# Shaping a minibinder against an effector-binding domain

The target was an effector-binding domain-containing protein, possibly just one domain of it.

Target sequence: MDYEIKLLDLPAQPVLIMHAVLPVEKLPEFFGKAFGGVMAYLGEIGEAPTGMPFGAYYNLDMSALEIEAGFPVAHKLPDRGELLCKEIPAGKFVSTVHRGAYDTMVPAYEAMTEWAKTNHLEPSGVAYEYYLNDPSADPSIVAETEVRFPVKE

The starting design was a 77-residue minibinder: RRKYAEKFLSRLAKRLREEFPDDERIFLLFIHLAFVAEDGYFRIGDDVINLSEIEDEEELDELFDEVMERIKAYAKR

Co-folded model of the target and the binder:
Amino acid sequence: MDYEIKLLDLPAQPVLIMHAVLPVEKLPEFFGKAFGGVMAYLGEIGEAPTGMPFGAYYNLDMSALEIEAGFPVAHKLPDRGELLCKEIPAGKFVSTVHRGAYDTMVPAYEAMTEWAKTNHLEPSGVAYEYYLNDPSADPSIVAETEVRFPVKE
Amino acid sequence: RRKYAEKFLSRLAKRLREEFPDDERIFLLFIHLAFVAEDGYFRIGDDVINLSEIEDEEELDELFDEVMERIKAYAKR
Repeated sequence: MDYEIKLLDLPAQPVLIMHAVLPVEKLPEFFGKAFGGVMAYLGEIGEAPTGMPFGAYYNLDMSALEIEAGFPVAHKLPDRGELLCKEIPAGKFVSTVHRGAYDTMVPAYEAMTEWAKTNHLEPSGVAYEYYLNDPSADPSIVAETEVRFPVKE
Repeated sequence: RRKYAEKFLSRLAKRLREEFPDDERIFLLFIHLAFVAEDGYFRIGDDVINLSEIEDEEELDELFDEVMERIKAYAKR
């Protein structure tokens, strides 16, 4: 699979998210709660996200996955209940956009890891996924997902 | 209907933890399947699986066996 892999240099990005440690089978419920909660909060204050919904995956433990889900926002906002305003740190990110079914995403992760190694970059261990469209209601829609790996230094 | 989708995902997660406890590829496969299943649809390869159409335990068992067979084949590369 041929991926267009880029090294991005991005400023710090304010985000509004929910954080959880959960077994992976609870991900659908969590994403729904997080995305819905952020959109409700932003709607109440008359604002909109500045980018696409995303998930941040901090480990690979199926029994205790550390996950954050939410949206980029224009500026820092007060925390509200389970909604937290945090910041994705400024830095460099290995990035690609995957188009395809989810069982085809593993090669994208493998290609990004190999590309980072070849270019002497060390991923920090967090994976960001930005969900660029919504294929859930129509099986004919090809999912588009941007994956970003922050790199050390 | 959605209760069967949740039961399916819980059973699948348990089985994958038992059979593939440290397999990064299987982890990535499952989190992506679980992510899109909120509307009852998910994909494995060219197959689209609609969890919202499961109407009884027999259909759940049959689909689960089929999905497990596909995942085991995927794990062999």

The target's site combined hydrophobic side chains, including Val24, Leu27, Phe31, Leu60, Met62, Tyr102 and Tyr131, with charged ones such as Glu25, Lys26, Asp103 and Glu129. The binder met it mainly through its second helix. All structures and outcomes were computed, so every statement about binding is a prediction from a modeled interface.

Each design was made from the best one so far, called the parent. Residues belong to the binder unless marked as the target's.

## 1. F27R+F30L+D39F

For the F27R+F30L+D39F variant, predicted binding strength grew, and it became the parent. In helix 2, Arg27 kept the old phenylalanine's contacts with target Leu60 and Met62 but lost Val24 and Leu65. Leu30 still touched target Val24 and Met62, while Phe39 gave up a hydrogen bond to target Ser136. In helix 1, Arg17 lost its salt bridge to target Glu25, and Glu6 gained one to target Lys26. No single replacement could be credited.

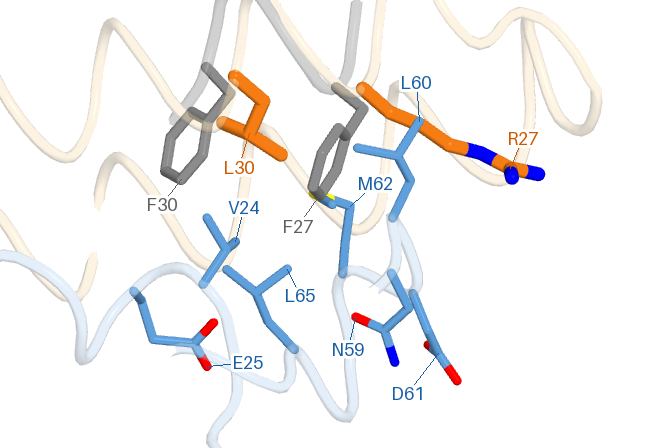
F27R and F30L near target Val24, Leu60 and Met62, with old side chains gray, new ones orange and target residues blue. Each close-up shows one of several predicted models, with close polar atoms joined by dashes; a bond that most other predictions lack is treated as absent in the text.

## 2. E6N

With E6N, the modeled complex seemed far more loosely bound, and no reliable placement emerged. Glu6 had paired with target Lys26, despite lying near the negative target Glu29. Neutral asparagine cannot form that salt bridge, suggesting the attraction mattered more than the repulsion.

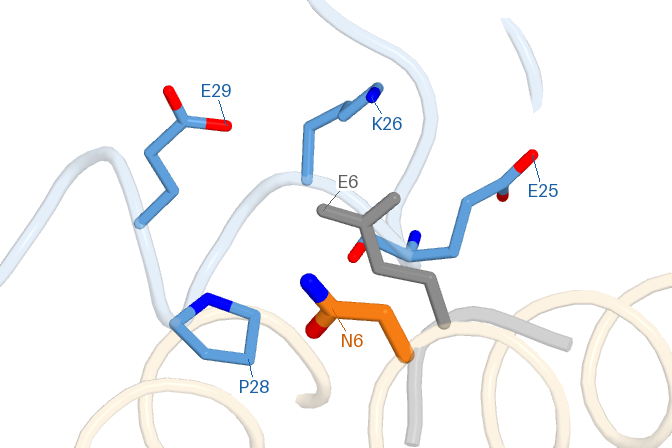
E6N, laid onto the parent's pose, near target Lys26 and Glu29.

## 3. R27L+H32T

The interaction made by R27L+H32T lost much predicted strength against the parent, and its geometry became uncertain. Arg27 had rested on target Leu60 and Met62. His32 had sat among target Tyr102, Met105 and Tyr109, hydrogen-bonding to Glu129. Threonine was probably too short for that role, though either replacement could have been responsible.

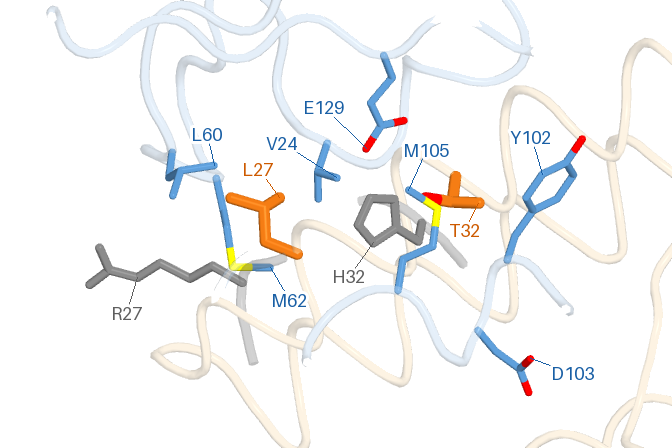
R27L+H32T with target Leu60, Met62, Tyr102, Met105 and Glu129.

## 4. A34G

Against the parent, A34G likely lost heavily on binding, with no dependable model of the complex. Ala34's methyl group had touched target Leu27. Glycine removes that group and favors helices less, and either effect might explain the loss.

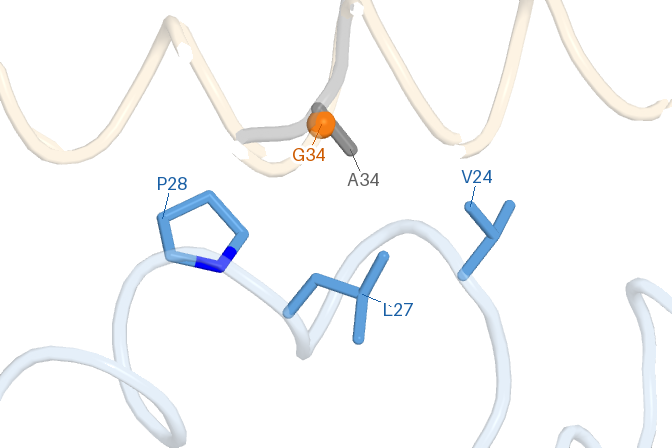
A34G beside target Val24, Leu27 and Pro28.

## 5. A34E

With A34E, predicted binding was severely compromised, and the binder could not be placed with confidence. Glutamate probably brought too much bulk and charge to the hydrophobic spot beside target Leu27.

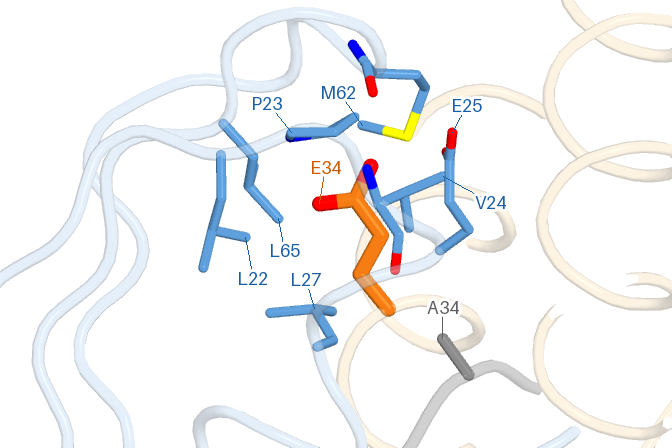
A34E, laid onto the parent's pose, near target Val24, Leu27 and Met62.

## 6. V36I+F39D

For V36I+F39D, predicted binding strength shrank. Ile36 kept valine's contact with target Tyr102 and also reached Asp103, while Asp39, like phenylalanine, only grazed target Ser136. Elsewhere, Glu6 lost packing against target Lys26, and Ile31 against target Met62. Those losses may have outweighed the added contact.

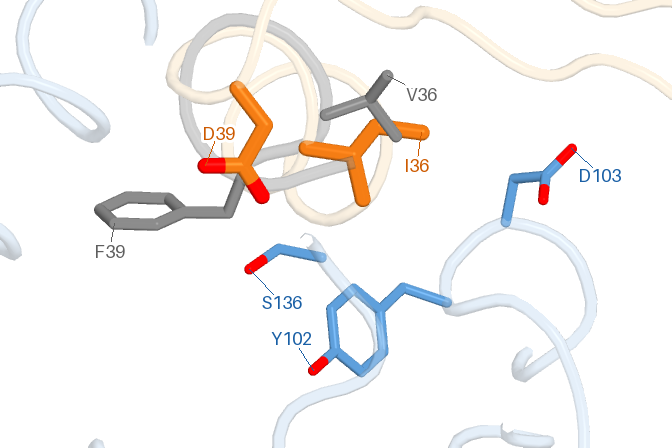
V36I+F39D near target Tyr102, Asp103 and Ser136, with the parent laid onto the new pose.

## 7. F35V+F39S

With F35V+F39S, the modeled complex seemed much more loosely bound and had no trustworthy arrangement. Phe35 had nestled among target Phe31, Tyr102 and Tyr131, whereas Phe39 had merely brushed target Ser136. Losing the ring at 35 was the likelier cause, though this design did not isolate it.

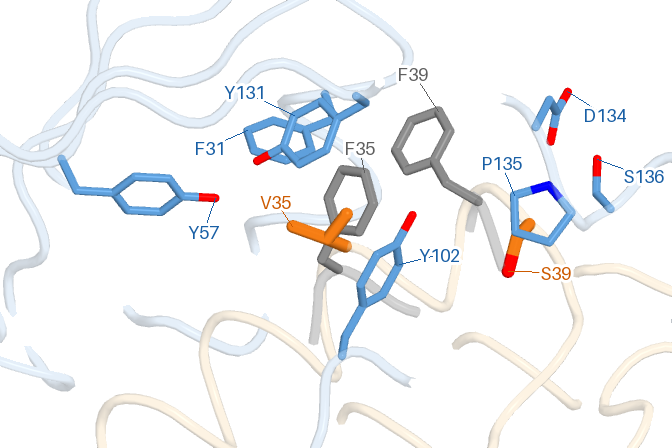
F35V+F39S with target Phe31, Tyr102, Tyr131 and Ser136.

## 8. A34P+Y41N

The A34P+Y41N interaction was predicted to be far weaker than the parent's, and its placement was unresolved. Proline, replacing the alanine against target Leu27, lacks the backbone hydrogen a helix needs and may have distorted helix 2. Tyr41, in strand 1, had only skimmed target Pro135 and Ser136, but its loss could have contributed.

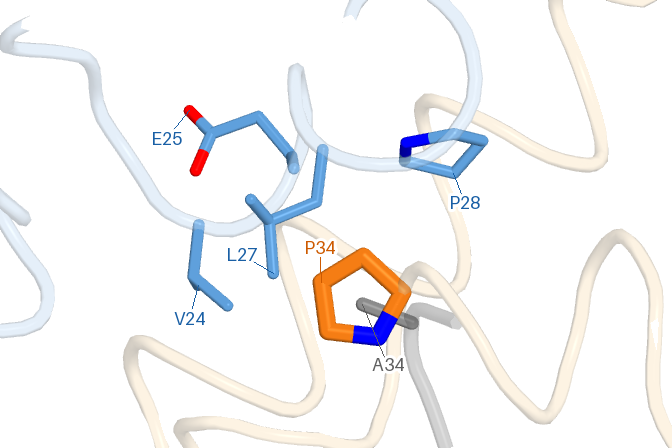
A34P, laid onto the parent's pose, near target Leu27 and Pro28.

## 9. E38F+Y74F

Against the parent, E38F+Y74F likely won on binding, and it was carried forward. Glu38 had touched only target Pro28, whereas Phe38 also reached target Phe31, Gly32 and Phe35. In helix 3, Phe74 settled against target Val106, which tyrosine had hardly reached, and Leu33 gained contact with target Asp103. Removing a charge beside hydrophobic residues may have helped, as may the closer fit at 74.

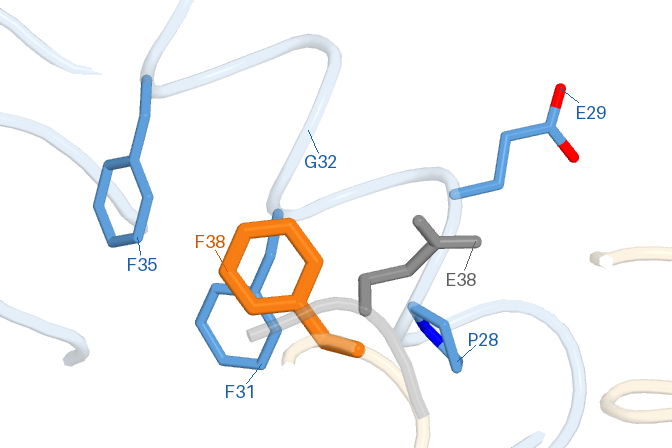
E38F with target Pro28, Phe31, Gly32 and Phe35.

## 10. L30V+F38W

With L30V+F38W, binding would probably have been badly compromised. Val30 kept leucine's partners, target Val24 and Met62. Trp38 retained target Phe35 but lost Pro28, Phe31 and Gly32, and Ile31 shifted from target Met62 to Leu60. Tryptophan may have been too bulky, although the shorter Val30 could share the blame.

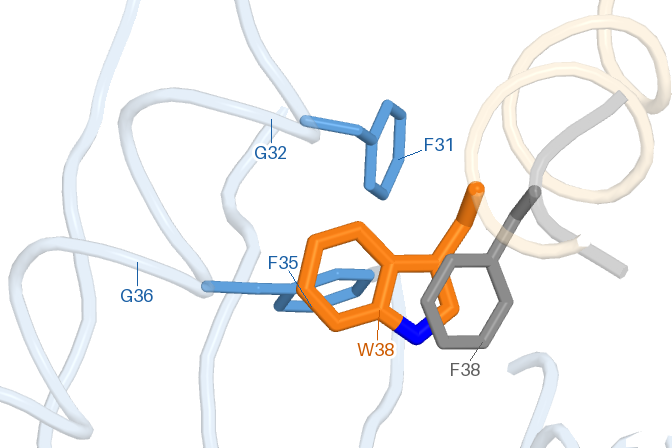
F38W near target Phe31, Gly32 and Phe35, with the parent laid onto the new pose.

## 11. E24R+V36S

For E24R+V36S, computed binding strength grew, making it the parent. Both helix 2 positions kept their partners, target Leu60 for Arg24 and target Tyr102 for Ser36. Arg25 gained a salt bridge to target Glu110, Gly45 gained a backbone hydrogen bond to target Asp103, and Leu28 moved from target Val106 to Leu60. Added positive charge may have suited this acidic target, but neither replacement was tested alone.

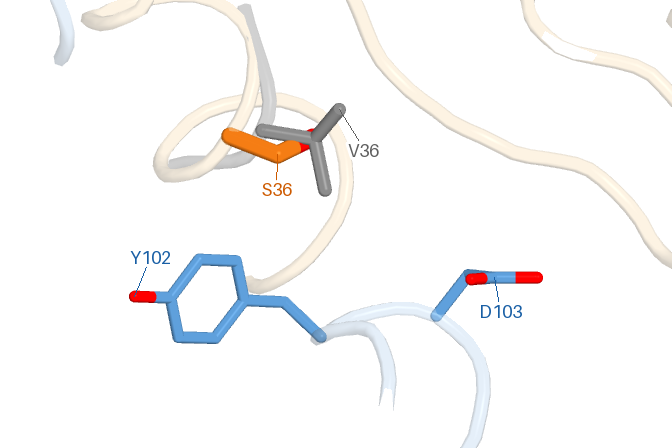
V36S beside target Tyr102 and Asp103.

## 12. R24A+F74L

With R24A+F74L, the modeled complex seemed about as tightly bound, and the parent stayed. Ala24 scarcely reached target Leu60, Leu74 lost steady contact with target Val106, and Arg25's bridge to target Glu110 disappeared. These contacts were apparently dispensable.

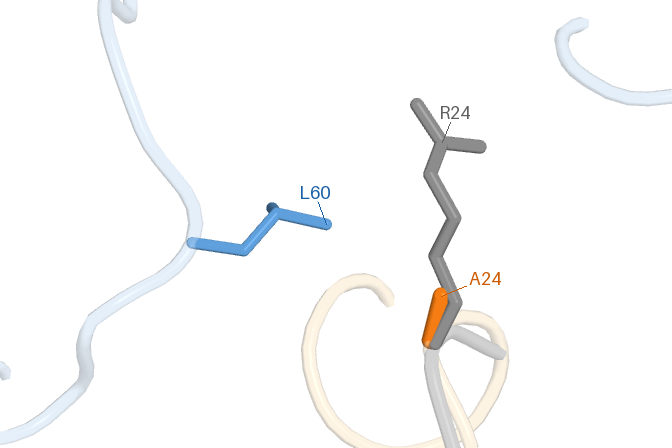
R24A beside target Leu60.

## 13. S10K+D46G

The S10K+D46G interaction gained predicted strength over the parent, and both replacements were kept. In helix 1, Lys10 stayed against target Glu25 but lost serine's hydrogen bond. Loop position 46 had no lasting target contact either way, and Phe39 lost touch with target Pro135. The contacts did not explain the gain, though both replacements made the binder's charge more complementary to the target's.

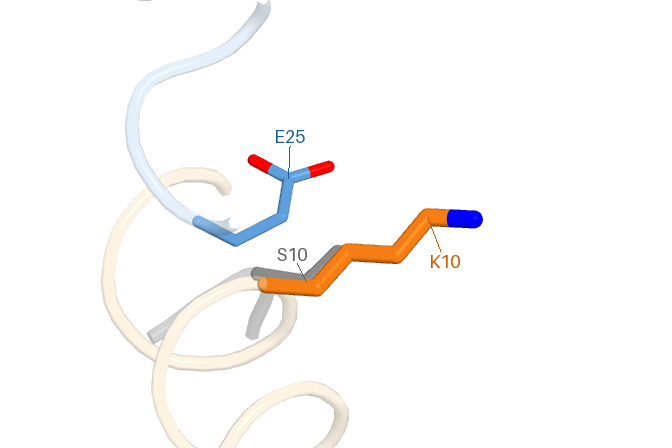
S10K beside target Glu25.

## 14. F38Q

Against the parent, F38Q likely won on binding and took its place. Gln38 kept target Pro28 and Phe31 while releasing Gly32 and Phe35, so the gain did not come from broader contact. Considering glutamate and tryptophan too, this position seemed to prefer an uncharged side chain of moderate size.

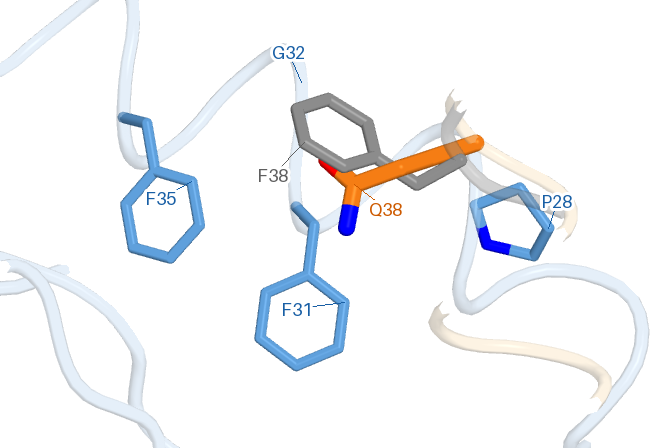
F38Q with target Pro28, Phe31, Gly32 and Phe35.

## 15. I44V

With I44V, predicted binding was essentially untouched, and the parent remained. Both side chains, in strand 1, only grazed target Asp103, so removing one carbon probably changed little.

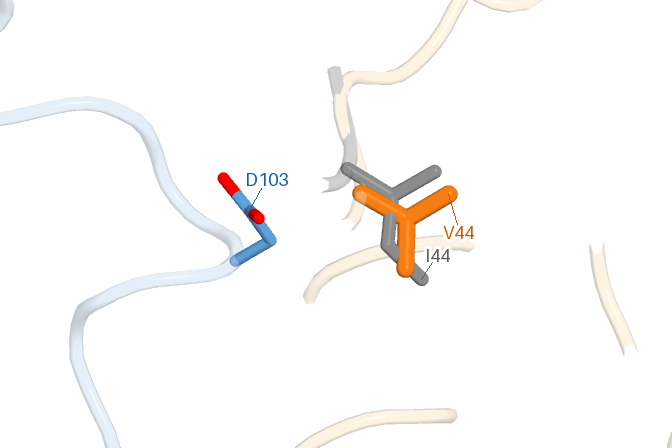
I44V beside target Asp103.

## 16. F35V

For F35V, predicted binding strength shrank sharply, and the replacement was dropped. Val35 still touched target Phe31, Tyr102 and Tyr131, and Ser36 gained contact with that same Tyr102. The partners alone did not explain the loss, but valine probably filled this aromatic pocket poorly, and it is less comfortable in a helix.

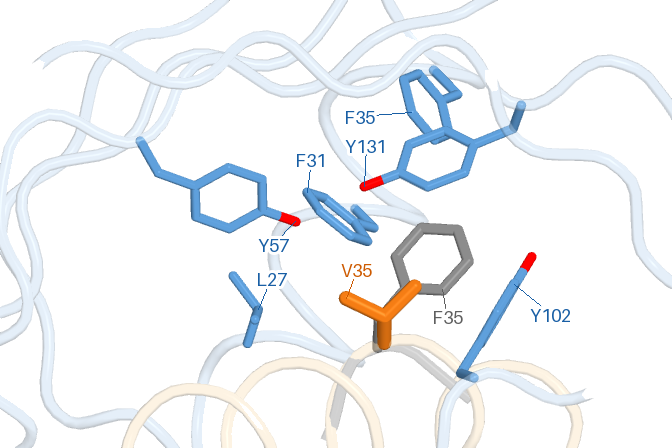
F35V among target Phe31, Tyr102 and Tyr131.

## What this target wants from a binder

Design 14 was the best overall, with a confidently modeled interface and far stronger predicted binding than the start. It carried S10K+E24R+F27R+F30L+V36S+E38Q+D39F+D46G+Y74F.

Final sequence: RRKYAEKFLKRLAKRLREEFPDDRRIRLLLIHLAFSAQFGYFRIGGDVINLSEIEDEEELDELFDEVMERIKAFAKR

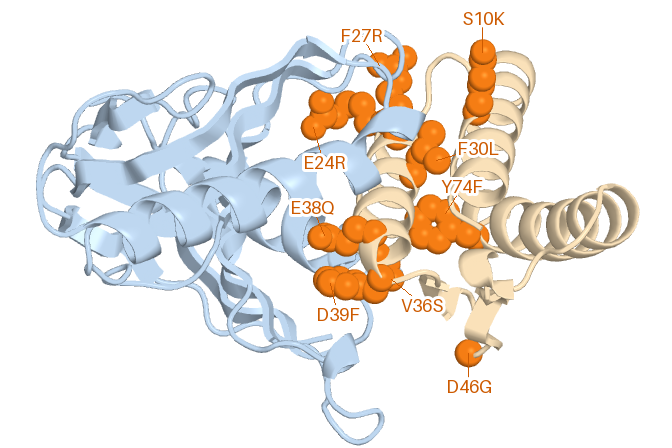
The final complex, with the target pale blue, the binder pale orange and side chains differing from the start as orange spheres.

The predictions favored an interface carried by helix 2, with an aromatic Phe35 among target Phe31, Tyr102 and Tyr131, a small Ala34 against target Leu27, and an uncharged, medium-sized Gln38 by target Pro28. In helix 1, they favored an acidic Glu6 facing target Lys26. Less certainly, since these were changed only in combination, they supported His32 bonding to target Glu129, with Arg27 and Leu30 against target Met62.

Positions 24, 44 and 74 tolerated smaller side chains. The predictions argued against asparagine at 6, glycine or glutamate at 34, and valine at 35, and more tentatively against proline at 34 and tryptophan at 38. Overall, they favored fitting size and charge to each spot over simply adding contacts.